# Binder mutations at the RsmD interface

The target was 16S rRNA (guanine(966)-N(2))-methyltransferase RsmD from Actinomycetes.

Target sequence: MTRIIAGTAGGRRIATPPGSGTRPTSDRVRESLFARLQFLEAIEDATVLDLYAGSGALGLEAASRGASRVVLVERDRRAADVCRRNARELALPQVEVRAEKVERFLEGDGGPAYDLVFLDPPYDLADHTLAAVLERLVGRLAEDAVVIVERSSRSPEPVWPVGIEVLGPRAYGETTIWYAEYLPEGEIA

Starting binder sequence: ESEEEREERRRIAVSLMRKEKSVMKHSKSEDIKRKVIELFDRGFKYQILPKEVEKEFNKIIAQ

This is the structural model for those sequences.
């Protein structure tokens, strides 16, 4: 059972898509992730993108904690409908759901620049496919955007495009969370 | 709180995460690595001001 941890919807449960054999990200992992994001000042007033959103748990948590706009991208129509229901029931009107493939979503050049991006792809997504998604993502990022990639701990480090610089991994058993920041050209720390 | 103050806190926080990464990758001292892990775990858990975390980090590195 997945729940929102903190913010305006803290303590509320969310529905998960039917038939999902997905292993839920533990409350511990989400709590740790969001503690770090709060330390980075990455959530409040942010425009957030949740790619491979699933139930929407990450993007909905960000919305609950004060993100100003949240876009959830999920190709499976049933999962996307669950995301819409969750957002409505949690009273998070700043949440928009796009029922489409991530690659198709990123082909567009319209829309906002994103301050915070989650990528939680299925474990069987090929490493080169993830690299291509990250490459296309660069054009959609705001200056100083934070990019979060969840992978199996058995997967190699994501291949980061020019402009995205890793801040570090954190391993939680079989899951590793990669933290990165977008620094437009010429801004090397 | 001004937007300037918030942006400075973020800048320091990002710099600290990069410094943590560098220590874990390059330091040969297991004692320094342990102290840095403990400092950052506490900083995130209690949301300690980035300036204060930076101050303690610098003490650890200087020893």
């Amino acid at each position: 059972m997945t729940r929102i941890i903190a913010g305006t919807a803290g303590g509320r449960r969310i529905a998960t898509p039917p038939g999902s054999g997905t292993r839920p990200t533990s409350d511990r992992v989400r709590e740790s992730l969001f503690a770090r994001l709060q330390f980075l000042e990455a959530i409040e007033d942010a425009t957030v993108l949740d790619l491979y959103a699933g139930s929407g748990a990450l993007g909905l948590e960000a919305a609950s904690r004060g993100a100003s706009r949240v876009v959830l991208v999920e190709r499976d129509r049933r999962a996307a409908d669950v995301c819409r229901r969750n957002a409505r029931e949690l009273a998070l009107p700043q949440v928009e759901v796009r029922a489409e493939k991530v690659e198709r979503f990123l082909e567009g050049d319209g829309g906002p620049a994103y301050d915070l991006v989650f990528l939680d792809p299925p474990y069987d997504l090929a490493d080169h496919t993830l690299a291509a998604v990250l490459e296309r993502l660069v054009g959609r990022l705001a200056e100083d955007a934070v990019v979060i990639v969840e992978r199996s701990s058995r997967s190699p480090e994501p291949v980061w495009p020019v402009g995205i610089e890793v801040l570090g991994p954190r391993a939680y058993g079989e899951t590793t969370i990669w933290y990165a920041e977008y620094l437009p050209e010429g801004e090397i720390a | 709180e001004s937007e300037e103050e918030r942006e400075e806190r973020r800048r320091i926080a990002v710099s600290l995460m990069r410094k943590e990464k560098s220590v874990m990758k390059h330091s040969k001292s297991e004692d320094i690595k342990r102290k840095v892990i403990e400092l950052f775990d506490r900083g995130f858990k209690y949301q300690i001001l980035p300036k204060e975390v930076e101050k303690e980090f610098n003490k650890i590195i200087a020893q």

All structures and binding outcomes described here were predicted by computation, not measured.

## Charged residues along helix 1

When it came to R9N+E20D, predicted binding was far worse than for the starting design, the initial reference. Binder R9 and E20 had formed salt bridges with target E41 and R170, respectively. The variant could not be placed reliably, and the lost charge at 9 could not be separated from the shorter reach at 20.

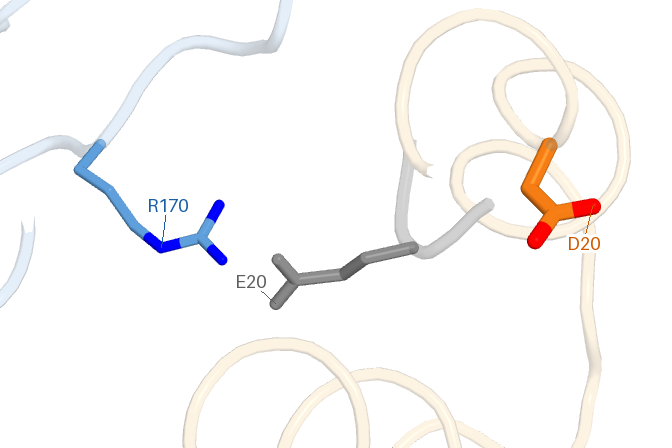
E20D overlaid on the reference pose near target R170, with the old side chain gray, the new one orange and target residues blue. Each close-up shows one of several predicted models, with close polar atoms joined by dashes; the text counts only contacts that most of the models share.

R10V left the binder's predicted hold far looser than the reference's. Binder R10 had lain against target E41 and D144 and hydrogen-bonded to the D144 backbone. Valine's short side chain cannot make that bond, a possible reason why no dependable binding mode emerged.

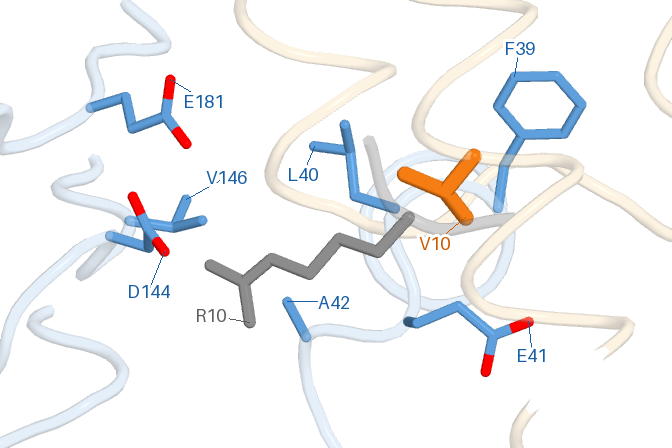
R10V overlaid on the reference pose near target L40, E41 and D144.

Under K21H, predicted binding was far better, and this variant became the reference. Binder K21 had touched target V166 and L167 and hydrogen-bonded to the V166 backbone. Histidine gave up that bond and lay along target L167, G168 and P169, suggesting that a compact ring suited the surface around the glycine and proline.

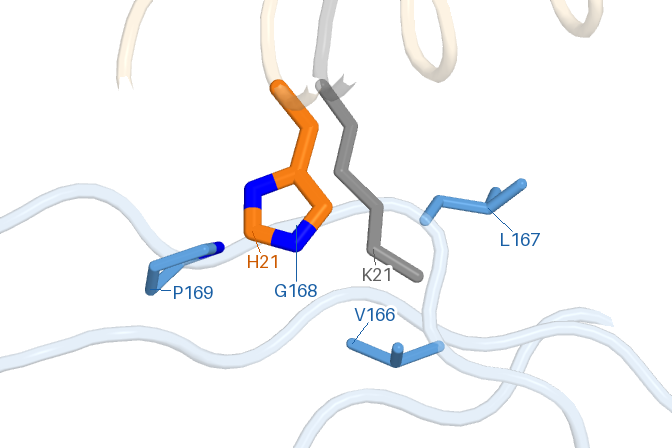
K21H beside target V166, L167, G168 and P169.

As for H21W, modelled binding became far worse. Binder H21 had rested on target L167, G168 and P169, whereas the tryptophan variant had no convincing placement. The larger double ring may have exceeded the space available.

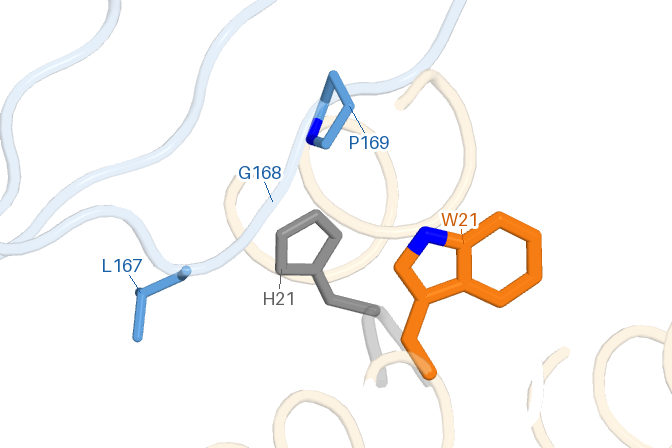
H21W overlaid on the reference pose near target L167, G168 and P169.

R10H+E20D left the expected grip far looser. In the reference, binder R10 bonded to the backbone of target D144, and binder E20 now paired with target R36. Both replacements had less reach, but the variant's position was too uncertain to show which mattered.

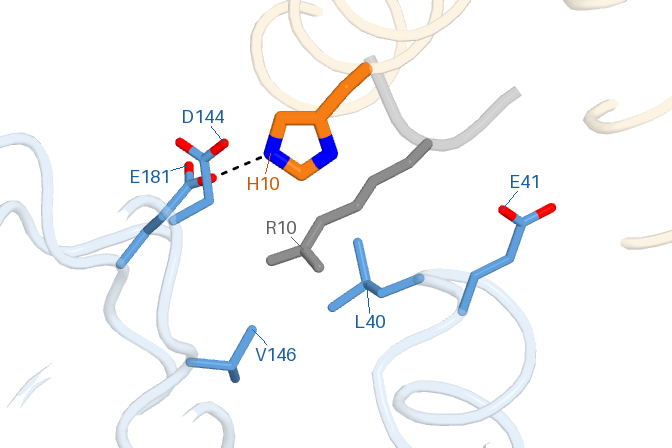
R10H near target L40, E41 and D144.

Under R9Y, computed binding was far worse. Tyrosine still touched target E41 but could not keep arginine's salt bridge. Binder L16 also lost contact with target F39, binder H21 with target L167, and binder Q47 lost its hydrogen bond to the target A35 backbone. These scattered losses suggested a shift in how the whole binder sat.

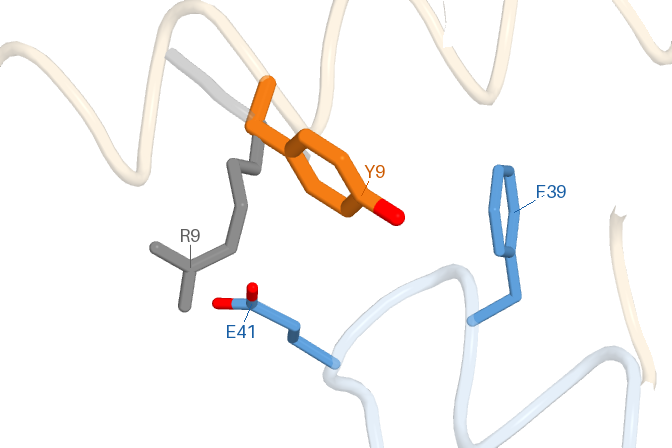
R9Y beside target F39 and E41.

When it came to V14D+H21N, predicted binding got worse. Binder V14 had contacted target L40 and E181, and aspartate put a like charge beside E181. Binder N21 kept target L167 and G168 but lost P169. Either change could have outweighed the new contacts of binder R10 with target L40 and binder E20 with target R170.

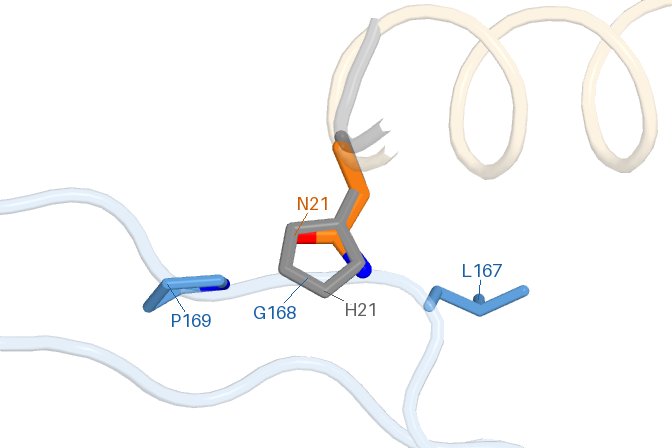
H21N beside target L167, G168 and P169.

R10Y left the modelled hold far looser, with no trustworthy placement of the binder. Together with R10V, this suggested that neither a small nonpolar group nor a large ring could replace arginine's hydrogen bond to the backbone of target D144.

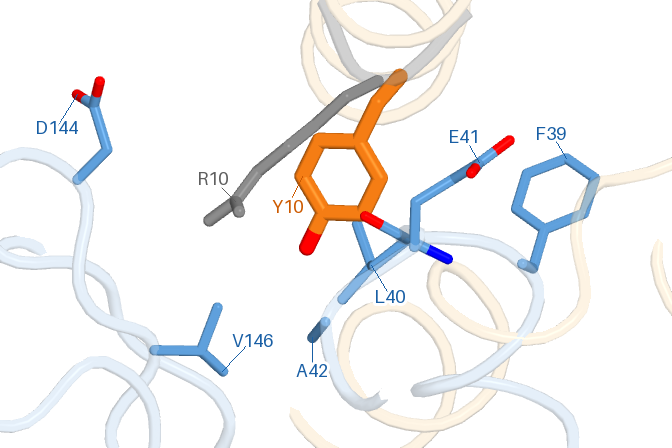
R10Y overlaid on the reference pose near target L40, E41 and D144.

## Helix 2 and the adjoining loop

Under F40M, predicted binding was better, and the mutation joined K21H in the reference. Neither side chain at this helix 2 position made a consistent contact with the target, so the contacts did not explain the gain.

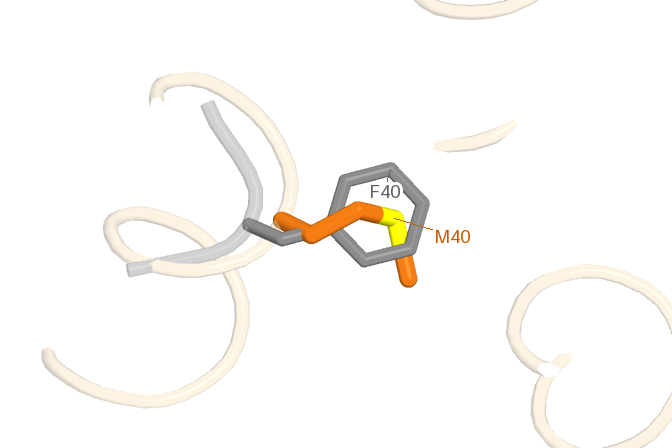
F40M, with no target residue near enough to be drawn.

As for F44W+I48A, computed binding got worse. Binder F44, in helix 2, had nestled against target A35, R36 and F39, and tryptophan lost A35. Binder loop residue 48 only grazed target F39 before and after. A poorer fit of the larger ring was plausible, although neither mutation was tested alone.

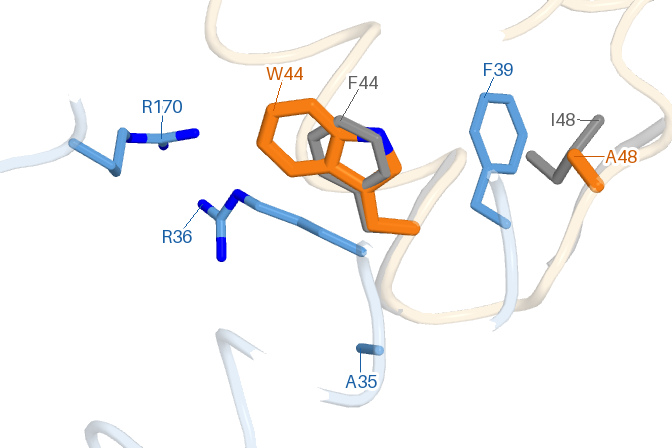
F44W+I48A near target A35, R36, F39 and R170.

## The nonpolar face of helix 1 and its edges

M17I left the predicted hold far looser. Binder M17 had reached a hydrophobic patch formed by target L40, L167 and Y179, while the variant found no reliable seat. Isoleucine is also nonpolar, but it branches next to the backbone and perhaps could not reach as far.

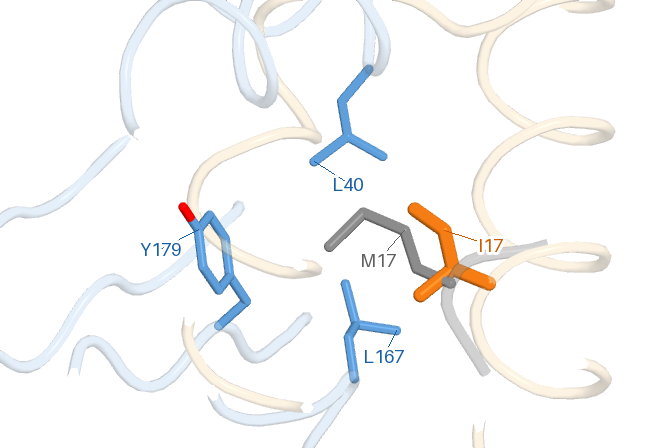
M17I overlaid on the reference pose near target L40, L167 and Y179.

Under E1M+M17F, modelled binding was better, and both mutations entered the reference. Binder F17 kept target L40, L167 and Y179 and added R36, while binder M1 just brushed target E41, where E1 had made no steady contact. Binder R6 gained a hydrogen bond to the target E44 backbone, binder R10 shifted its packing from target E41 and D144 to L40, and binder R9 lost its salt bridge. The ring probably filled the hydrophobic patch more fully, but its contribution was not isolated.

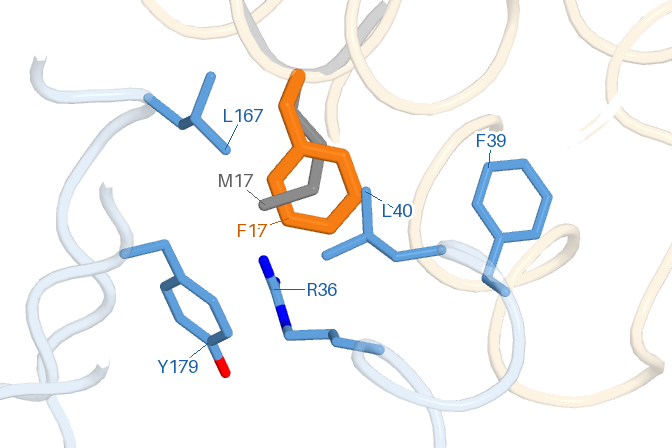
M17F among target R36, F39, L40, L167 and Y179.

When it came to F17A, predicted binding got far worse, and the arrangement of the complex became uncertain. A methyl group presumably could not cover the surface that phenylalanine had spanned across target R36, L40, L167 and Y179.

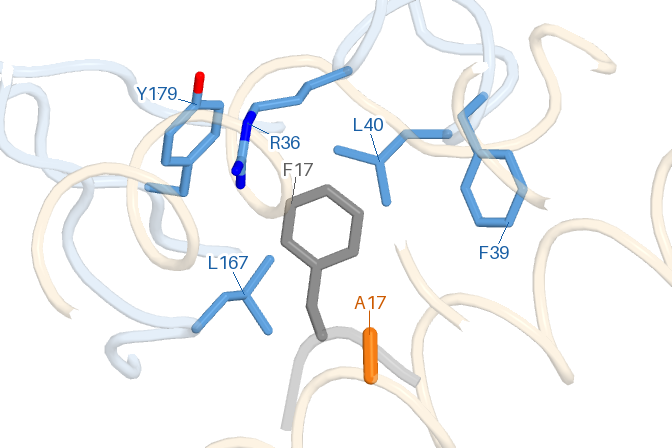
F17A overlaid on the reference pose near target R36, L40, L167 and Y179.

R9V+F17W left the computed hold far looser. Binder V9 leaned on target E41, which R9 had only skimmed in this reference, and binder W17 kept the same partners as F17. However, binder R10 lost target L40, and binder H21 lost target P169. The bulkier ring may have displaced the helix, though R9V could also have been responsible.

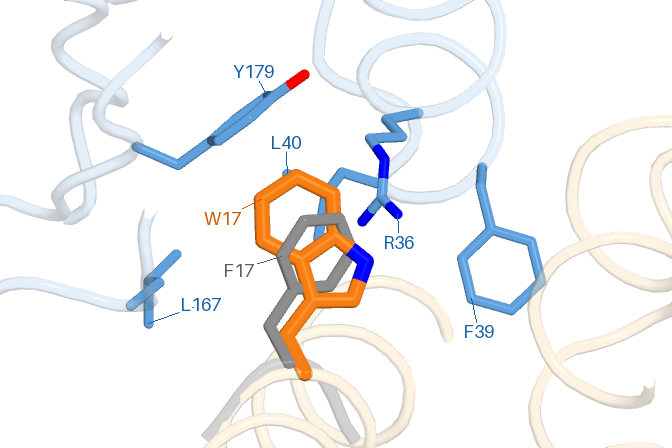
F17W among target R36, F39, L40, L167 and Y179.

Under R6N+I48W, expected binding was far worse. Binder R6 had touched target E41, bonded to the E44 backbone and formed a salt bridge with D45, whereas asparagine scarcely reached E41. Binder residue 48 stayed at the margin of target F39. Binder R9 and E20 regained salt bridges with target E41 and R36, while binder R10 lost target L40. Removing arginine from this acidic loop seemed the likelier cause, though it was not tested separately.

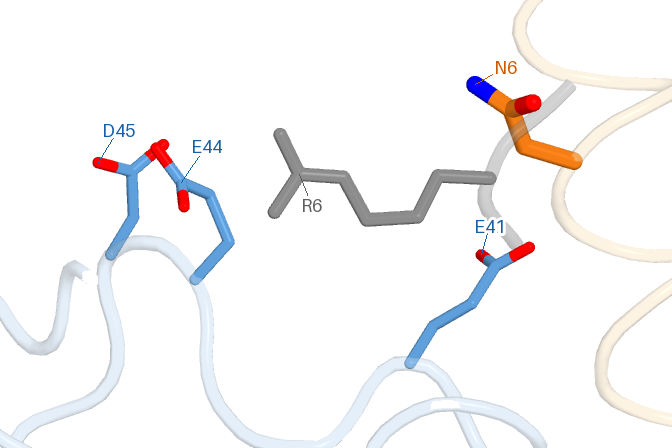
R6N beside target E41, E44 and D45.

As for A13Q, predicted binding became far worse. Glutamine kept alanine's contacts with target F39 and L40 and added hydrogen bonds to the F39 backbone and E41. Binder R9, F17 and E20 also gained contacts, but binder R6 lost its ties to target E41, E44 and D45. The longer side chain may have tilted the helix, at a cost that the new bonds did not repay.

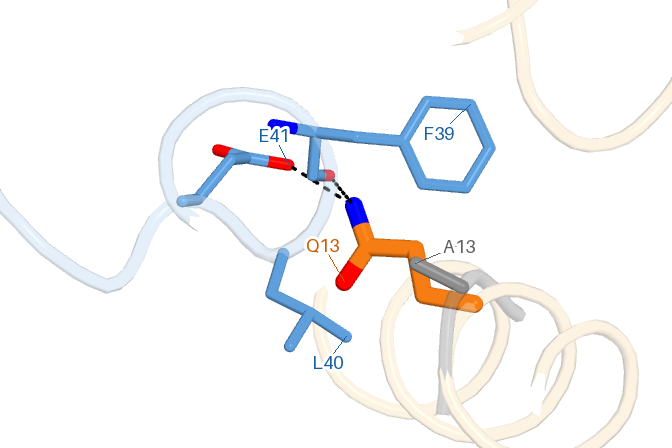
A13Q beside target F39, L40 and E41.

A13W left the modelled grip far looser, without a well-defined binding position. Binder A13 had sat directly against target F39 and L40. As with glutamine, the likely problem was too little room for a large side chain.

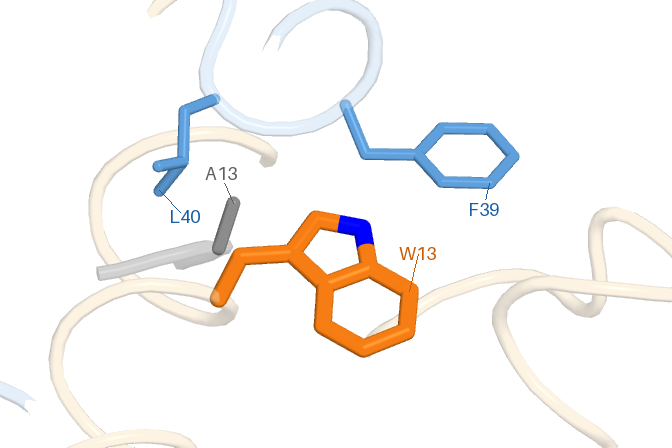
A13W beside target F39 and L40.

Under F17V+Q47S, predicted binding was far worse, and the binder could not be positioned with confidence. Binder F17 had covered the hydrophobic patch, while binder loop residue Q47 had touched target Q38 and hydrogen-bonded to the backbones of A35 and F39. Both replacements were shorter, and either may have fallen short of those partners.

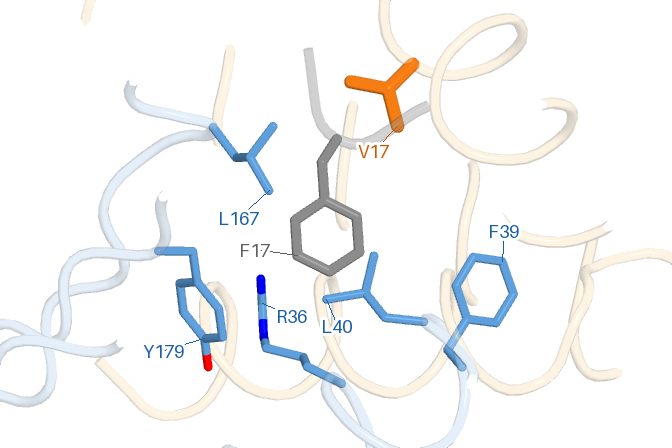
F17V overlaid on the reference pose near target R36, L40, L167 and Y179.

## The whole interface

The best design carried E1M+M17F+K21H+F40M. It was predicted to bind far better than the starting design, and its interface was modelled with confidence.

Final binder sequence: MSEEEREERRRIAVSLFRKEHSVMKHSKSEDIKRKVIELMDRGFKYQILPKEVEKEFNKIIAQ

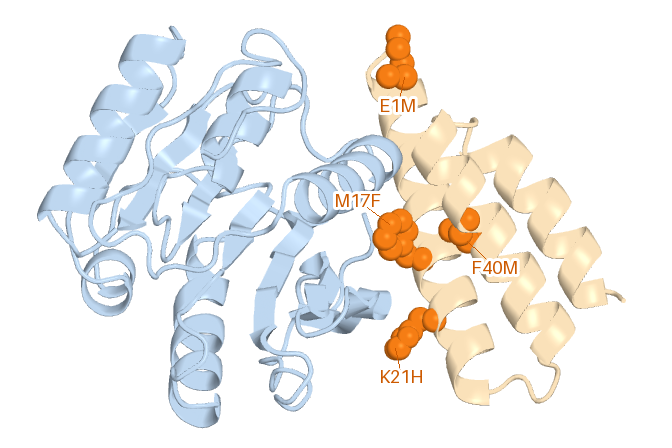
The final complex, with the target pale blue, the binder pale orange and the side chains that differ from the start as orange spheres.

The predictions favored a closely fitted nonpolar center. On the binder, this meant a small residue at 13 against target F39 and L40, phenylalanine or methionine at 17 over target L40, L167 and Y179, and histidine at 21 along target L167 to P169. Binder L16, F44, P50 and V53 surrounded target F39, although positions 16, 50 and 53 were never varied.

Around that center, the predictions favored long polar side chains: binder R6 at target E44 and D45, binder R10 at the target D144 backbone, and binder Q47 at the target A35 and F39 backbones. Of these, only R10 was tested alone. Untested salt bridges joined binder R18 to target E165 and E181, and binder D41 to target R36 and R170.

The predictions argued against bulk at binder position 13, short or beta-branched residues at 17, tryptophan at 21, tyrosine at 9 and the tested replacements for R10. Paired mutations gave less certain warnings against an acid at 14, tryptophan at 17 or 44, and shorter side chains at 6, 20 or 47.